The starting design is a 93-residue minibinder modelled against a Panacea domain-containing protein from Sutterellaceae, described as antitoxin SocA-like.

Target sequence: MTACEKAIRYLLAKMDEESGDVMTLPVLQKLLYYSQGFSLTMTGKPLFEEDFEVWQMGPVIPALFEKYGKEPGFRILNSSETGDPGLTADEKEGLDQVYLVYGQFSGWKLRDLVLADPLIAGAPIPSVIPKAAMRDAFLARLEVSGAYEADF

Starting binder: MLTAEEYNQLFAELDKVLTEAAEKDKVTKEIIEALIEIFKKHPVNPFPLDEFSSAEELVEYLSDILGIKYPPSIIFENIDDEELLERLKKIKR

Predicted complex (target, then binder):
């Protein structure tokens, strides 16, 4: 299992436990975006190797559209996996913090946040977001706010 | 399977129509017709067009998926749900 797949399983289990809602691919993509940003800034390492692209509705990992885009309504129904998929304690803490901040937002609030993101706003569609650009932008956001988790 | 370009075209067209509905607090017959024309143009799409029970359910669902605010005060202006649902099922085949 890739690190991205492990992160996805963890977020799916978290949403099922916290709200019982069905995860959709657009919401998952945005939670993964913030999870990667948290990892790049807080640990100095990517949570996963896949790069985001700028698409019409925000940041997207295109391979996930290939994997999950066939399901009606972009529903992520393959959540039969139980509990911890083998993530490190630091990885789980990062995902928990991101879910605490962003997991309770509606899809439209998440969309508003990502489309106001300087990496996304005005970027070509499609275009690749390099990890270094992502790290620099998320660091700049933290420096302005003075808080690490509240302003993602 | 849709390409990245096809996904982005579909999303951009839906976004424009659904954003208009949200800004006006209203779904008119013209908005419903625009949605139908988008689905006819993109008959291969990921939406469960045969699973909806009303225009309200359709518009709320699409808004949620695209991340467009669905105003709680939104009004559906003289929309025939049965006609809409039959048209959607024909597109799905």

The binder's first helix lays A4, Y7, N8 and F11 across a largely hydrophobic target surface that includes W55, M57, F65 and F74, and its D15 forms a salt bridge with target R111. A binder loop containing P46 and F47 meets target G73 and F74. From the third helix, binder Y61, I65 and L66 reach target G73, F74 and M57 respectively, and just beyond it K69 rests against target W108.

All structures and changes in binding described here come from a computer model that evaluates predicted interfaces, and none has been measured. Each variant is built on the best design so far, the incumbent, and compared with it.

## Variant 1: positions 42 and 69

With H42->M and K69->G, the binder ranks lower than the starting design. Position 42 has no lasting contact with the target as either residue. Binder K69 lies against target W108, where a lysine can cover the indole ring with its methylene groups, and glycine gives up nearly all of that contact. This is the likelier cause, although the paired replacements cannot be separated.

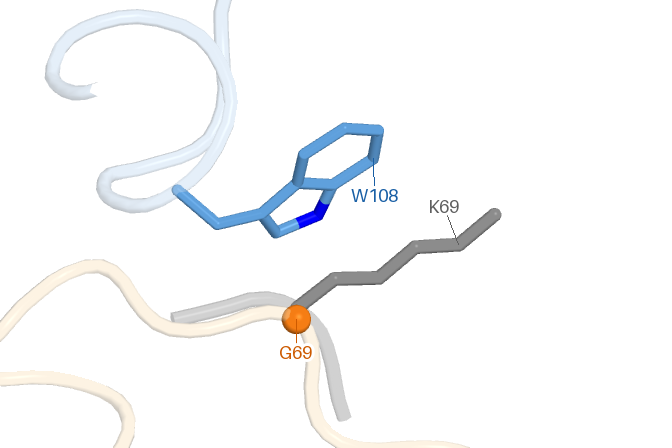
K69->G beside target W108, with the old side chain in gray, the new one in orange and the target in blue. Each close-up shows one of several predicted models, with close polar atoms joined by dashes; the description keeps to bonds found in a majority of the models.

## Variant 2: positions 51 and 66

E51->H together with L66->Q is expected to hurt. Binder E51 forms a salt bridge with target R75, whereas histidine finds no regular partner. Glutamine at 66 keeps the backbone hydrogen bond to target R111 but loses leucine's contact with target M57. Either loss could contribute.

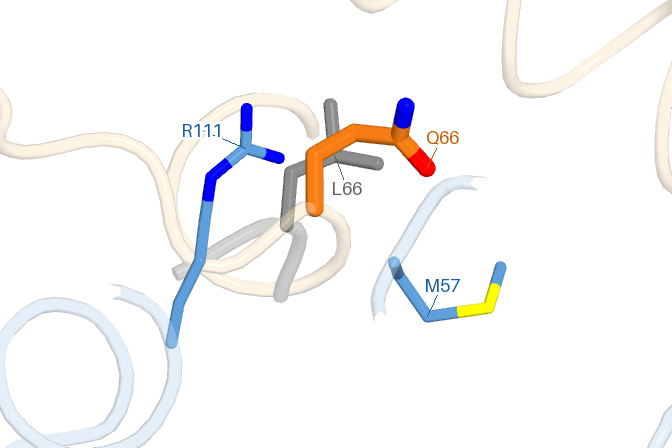
L66->Q with target M57 and R111.

## Variant 3: positions 1, 66 and 69

The combination of M1->H, L66->F and K69->I is expected to give a far weaker binder. In the incumbent, M1 only grazes target E66, while binder L66 and K69 engage target M57, R111 and W108. The model cannot place the variant reliably, so there are no new contacts from which to assign a cause.

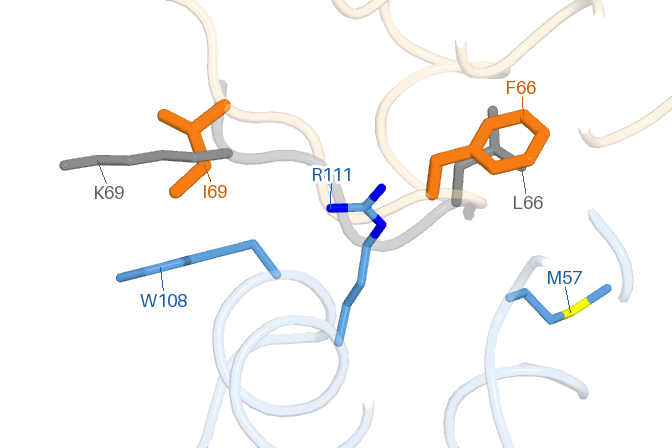
L66->F and K69->I with target M57, W108 and R111.

## Variant 4: positions 67 and 69

The variant carrying G67->W and K69->F ranks worse. Binder G67 sits at the fringe of target G107, W108 and R111, while the tryptophan merely brushes target T24. Phenylalanine might seem a natural partner for target W108, yet it makes less contact than lysine does. Neither added ring appears to find a surface that suits it.

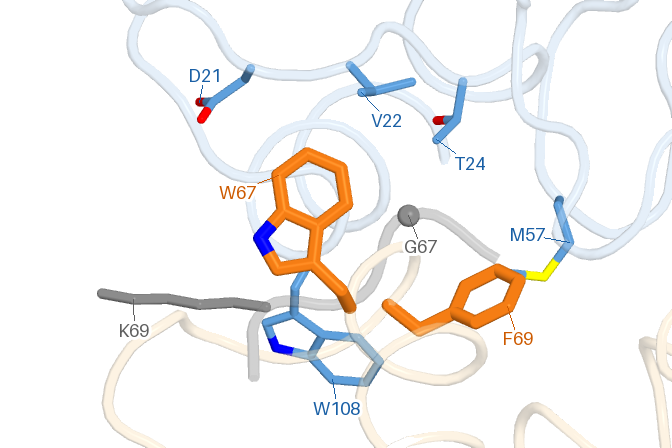
G67->W and K69->F near target T24, M57 and W108, with the old binder laid onto the new pose.

## Variant 5: positions 46 and 66

P46->V with L66->F leaves the ranking about the same. Valine gives up the backbone hydrogen bond between binder P46 and target G73, but stays against target F74 and adds contacts with target G69 and K70, possibly an even trade. Phenylalanine at 66 preserves leucine's interactions with target M57 and R111, which suggests that it does not by itself explain variant 3. The starting design remains the incumbent.

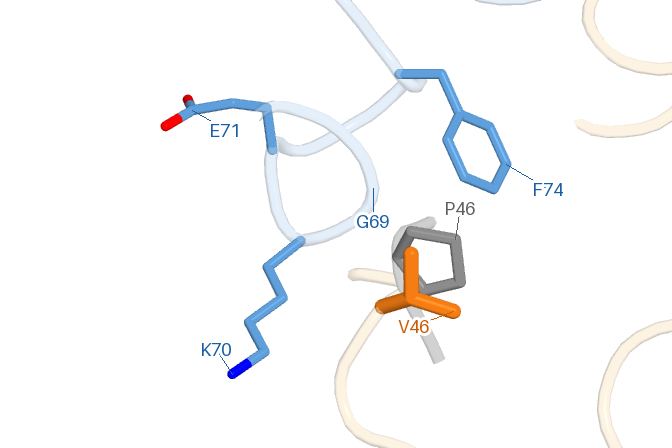
P46->V among target G69, K70, E71 and F74.

## Variant 6: positions 7 and 67

Making Y7->F and G67->A is predicted to diminish binding. Without its hydroxyl, the binder's ring at 7 still meets target W55 and F65 but no longer reaches F74. Alanine at 67 gains contact with target G107 and R111, though it also restricts a loop backbone that glycine leaves free. Either replacement may be responsible.

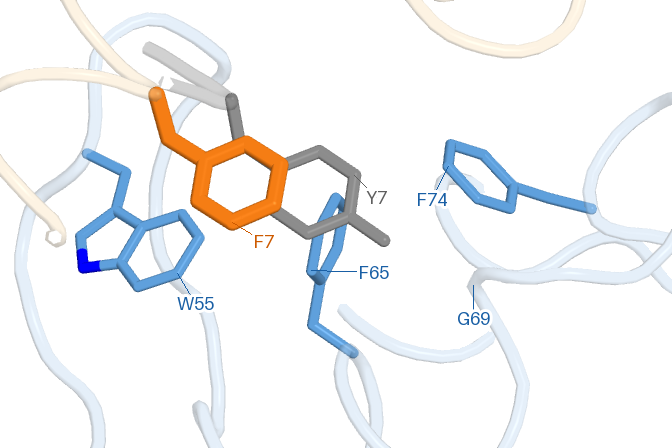
Y7->F with target W55, F65, G69 and F74.

## Variant 7: positions 15 and 66

D15->E and L66->A together are expected to make little difference. The longer acid keeps the salt bridge to target R111 and adds a hydrogen bond to target Q56, while alanine is left with only slight contact with target M57 and R111. Elsewhere, binder Y7 picks up target M57 and binder D64 bonds to the backbone of target G107, but contacts with target P72 and G73 are lost. Gains and losses may cancel, and the incumbent stays.

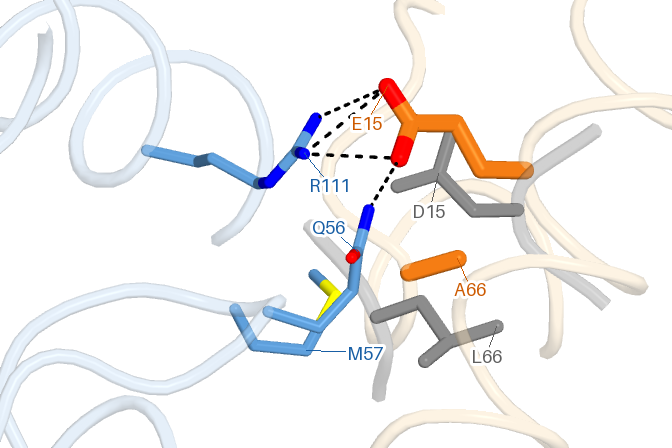
D15->E and L66->A with target Q56, M57 and R111.

## Variant 8: positions 68 and 79

With I68->T and I79->V, the design ranks about level with the incumbent and is not carried forward. Binder position 68 only skims target W108 and R111 as either residue, and position 79 stays out of the interface. Neither appears to contribute much directly.

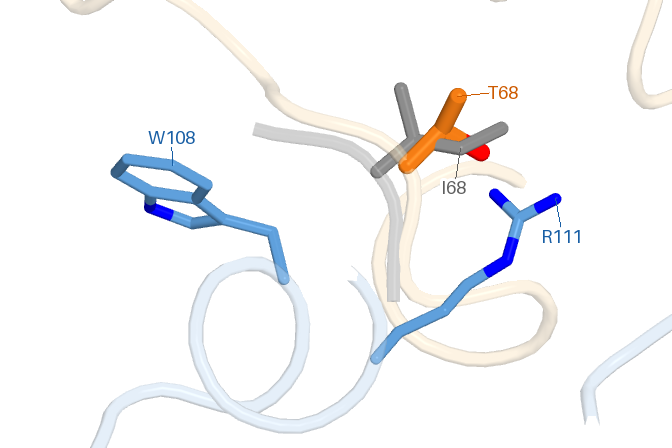
I68->T near target W108 and R111.

## Variant 9: positions 12 and 61

A12->Y combined with Y61->E ranks higher. The local contacts do little to explain why: tyrosine at 12 lies against target Q56 as alanine does, and glutamate at 61 retains tyrosine's contact and hydrogen bond with the backbone of target G73. The first helix does gain contacts, with binder A4 reaching target P126, F11 reaching W55 and D15 reaching Q56. It may therefore be seated more closely, though neither replacement can be credited alone. Both pass into the new incumbent.

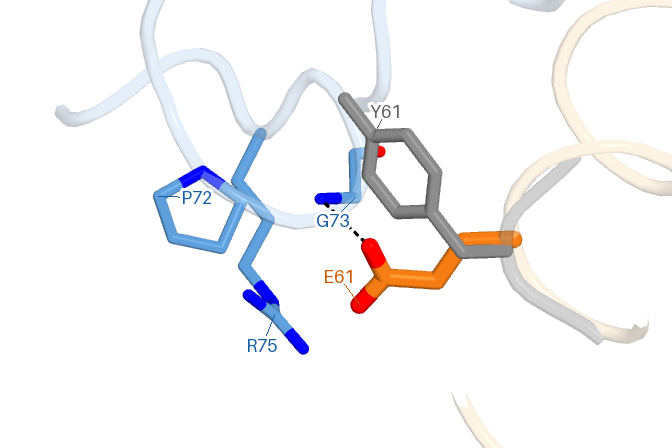
Y61->E with target P72, G73 and R75, the old binder laid onto the new pose.

## Variant 10: positions 5 and 69

The pair E5->I and K69->S is expected to produce a weaker binder. Binder E5 rests on target P126, and isoleucine does not keep that contact. Binder A4 moves from target W55 and P126 toward P62 and E66, and binder N8 loses its hydrogen bond to the backbone of target Q56. Serine at 69 still touches target W108, so the cost may lie in the displaced first helix, or in something lysine supplies beyond simple contact.

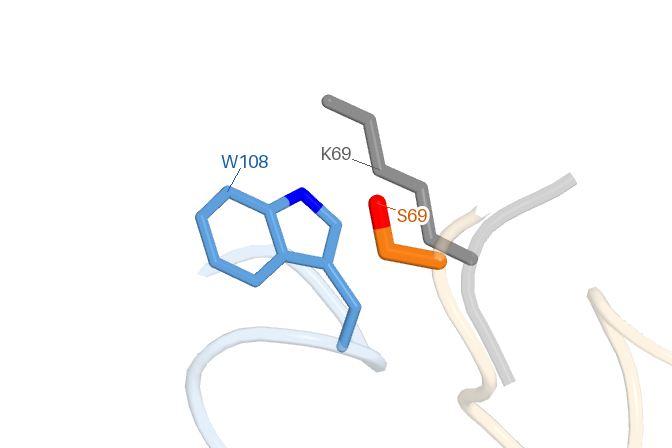
K69->S beside target W108.

## Variant 11: positions 4 and 48

Introducing A4->S and P48->D is predicted to boost binding. Serine is small enough to keep alanine's place against target W55 and P126, and its hydroxyl adds a hydrogen bond to target E53. Binder P48 has only marginal contact with target P72, and aspartate has no persistent partner. The new hydrogen bond is the more plausible explanation, though it is not tested alone. The incumbent now carries both replacements.

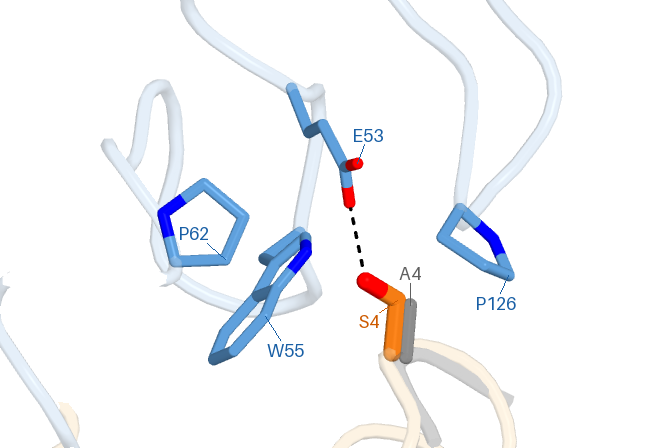
A4->S with target E53, W55, P62 and P126.

## Variant 12: positions 68 and 69

When I68->V accompanies K69->G, the design ranks far lower. Position 68 remains peripheral, but glycine again leaves target W108 almost uncovered, and the binder shifts. Its Y7 and F11 gain target F74 and its P46 bonds to target G73, while S4 loses target E53 and P126, and F11 loses W55. Weakening the hold on W108 may allow distant parts of the interface to slip.

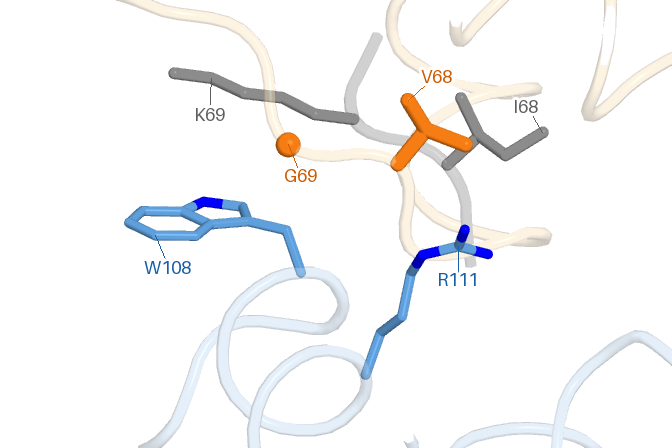
I68->V and K69->G with target W108 and R111.

## Variant 13: positions 1 and 69

M1->S with K69->G is expected to hurt. In the incumbent, binder M1 lies against target E66 and binder K69 against target W108, and both contacts fade with the smaller residues. Glycine at 69 has now ranked lower alongside three different partners, which points toward the lysine without isolating it.

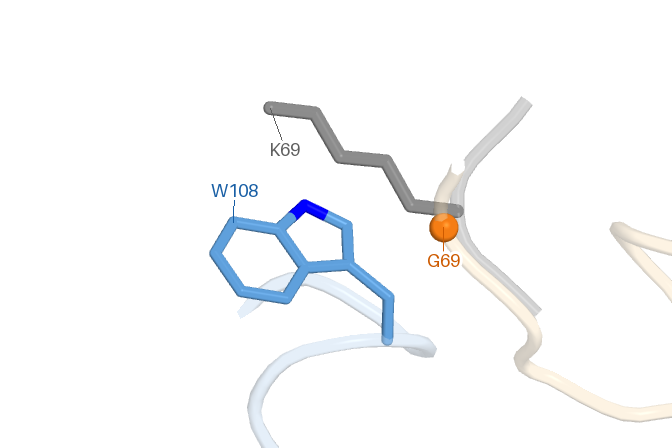
K69->G next to target W108.

## Variant 14: positions 15 and 65

Replacing D15->S and I65->Q ranks far worse, and the model finds no dependable placement for the binder. In the incumbent, D15 pairs with target R111 and hydrogen bonds to target Q56, while binder I65 sits against target P26 and F74. Serine removes the negative charge, and glutamine brings a polar amide to a nonpolar patch. Either could plausibly unsettle the complex.

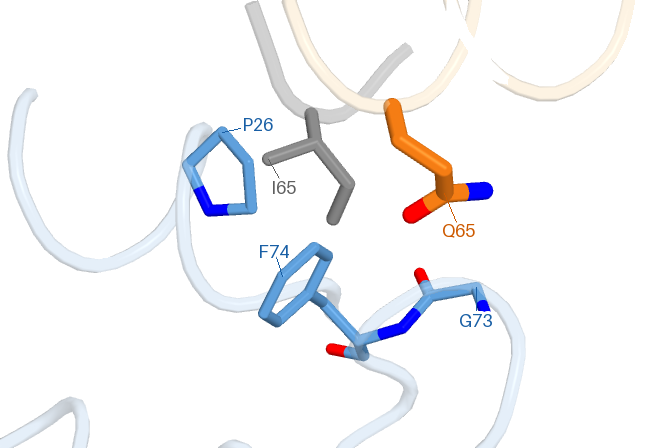
I65->Q with target P26, G73 and F74.

## Variant 15: positions 7 and 15

Y7->W plus D15->H is predicted to diminish binding sharply. Tryptophan keeps target W55 and F65, adds G69 and F74, and exchanges tyrosine's hydrogen bond to target E66 for one to the F65 backbone. Histidine still touches target Q56 but loses both the hydrogen bond there and the salt bridge to target R111. The binder also shifts, with its S4 leaving target E53, W55 and P126 for P62 and E66. The larger ring may displace the helix, or the missing charge may release it.

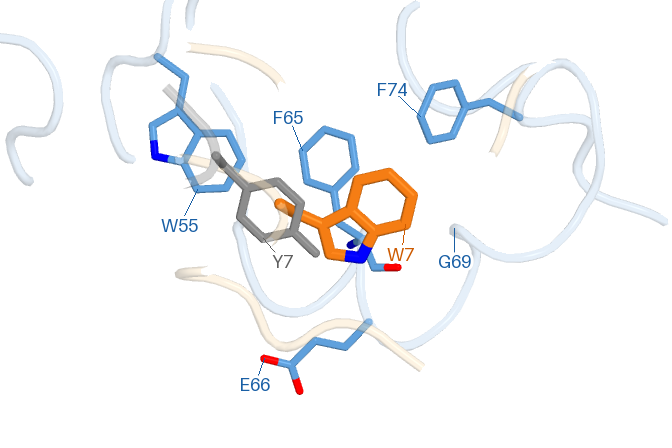
Y7->W among target W55, F65, E66, G69 and F74.

## Variant 16: positions 12, 51 and 65

With Y12->A, E51->R and I65->M, the design is expected to be a stronger binder. Methionine, unbranched and flexible, keeps isoleucine's contacts with target P26 and F74 and also reaches target F65. Arginine lies against target P72, which binder E51 only grazes in the incumbent. The restored alanine has little contact with target Q56, so tyrosine at 12 appears dispensable here. Fuller nonpolar contact is a reasonable explanation, though no one replacement can take the credit. This variant becomes the incumbent.

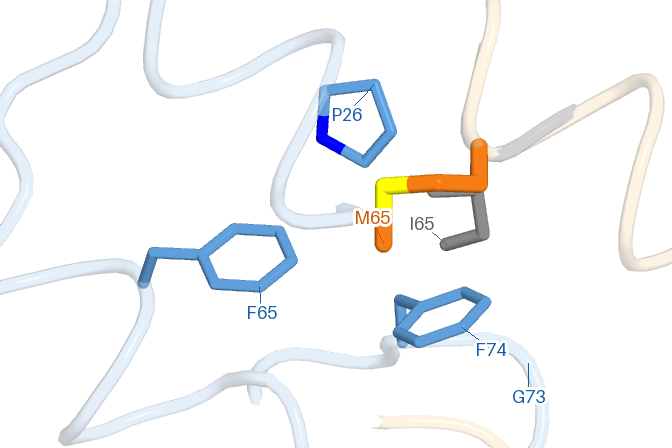
I65->M with target P26, F65, G73 and F74.

## The final design

Variant 16 is the best design overall, ranking far higher than the start with a confidently predicted interface. It carries A4->S, P48->D, E51->R, Y61->E and I65->M.

Final binder: MLTSEEYNQLFAELDKVLTEAAEKDKVTKEIIEALIEIFKKHPVNPFDLDRFSSAEELVEELSDMLGIKYPPSIIFENIDDEELLERLKKIKR

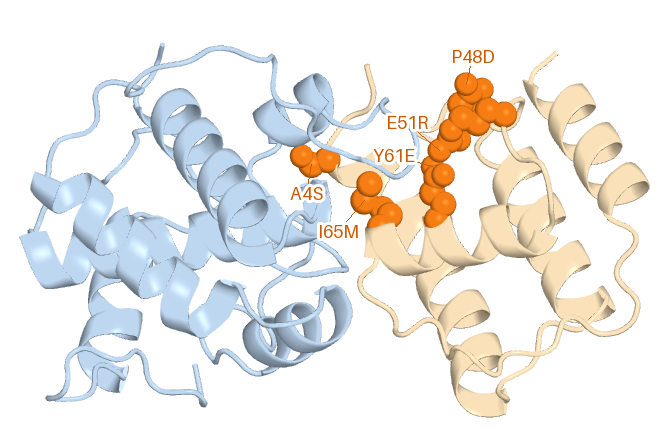
The whole final complex, with the target in pale blue, the binder in pale orange and side chains that differ from the start as orange spheres.

The predictions favor a first helix seated along target W55, Q56, M57 and F65. On the binder, this means a small hydrogen bonding residue at 4 for target E53, tyrosine at 7, asparagine at 8 for the target's Q56 backbone, and phenylalanine at 11. Position 15 does best with an acid facing target R111, and both aspartate and glutamate make that salt bridge.

Around target P26, F65 and F74, the predictions favor a flexible hydrophobic residue at binder 65, supported by F47, with E61 bonding to the target's G73 backbone and R51 lying against target P72. Lysine is preferred at binder 69, over target W108, since every variant that replaces it ranks lower. Binder positions 66 and 68 appear more tolerant.

Because the replacements come in groups, the cautions are inferences. The predictions argue against removing the acid at binder 15 or the lysine at 69, making 65 polar, exchanging tyrosine at 7 for another aromatic residue, or enlarging glycine at 67. They also disfavor changes that draw the start of the first helix away from target W55 and P126, even when it gains other contacts in return.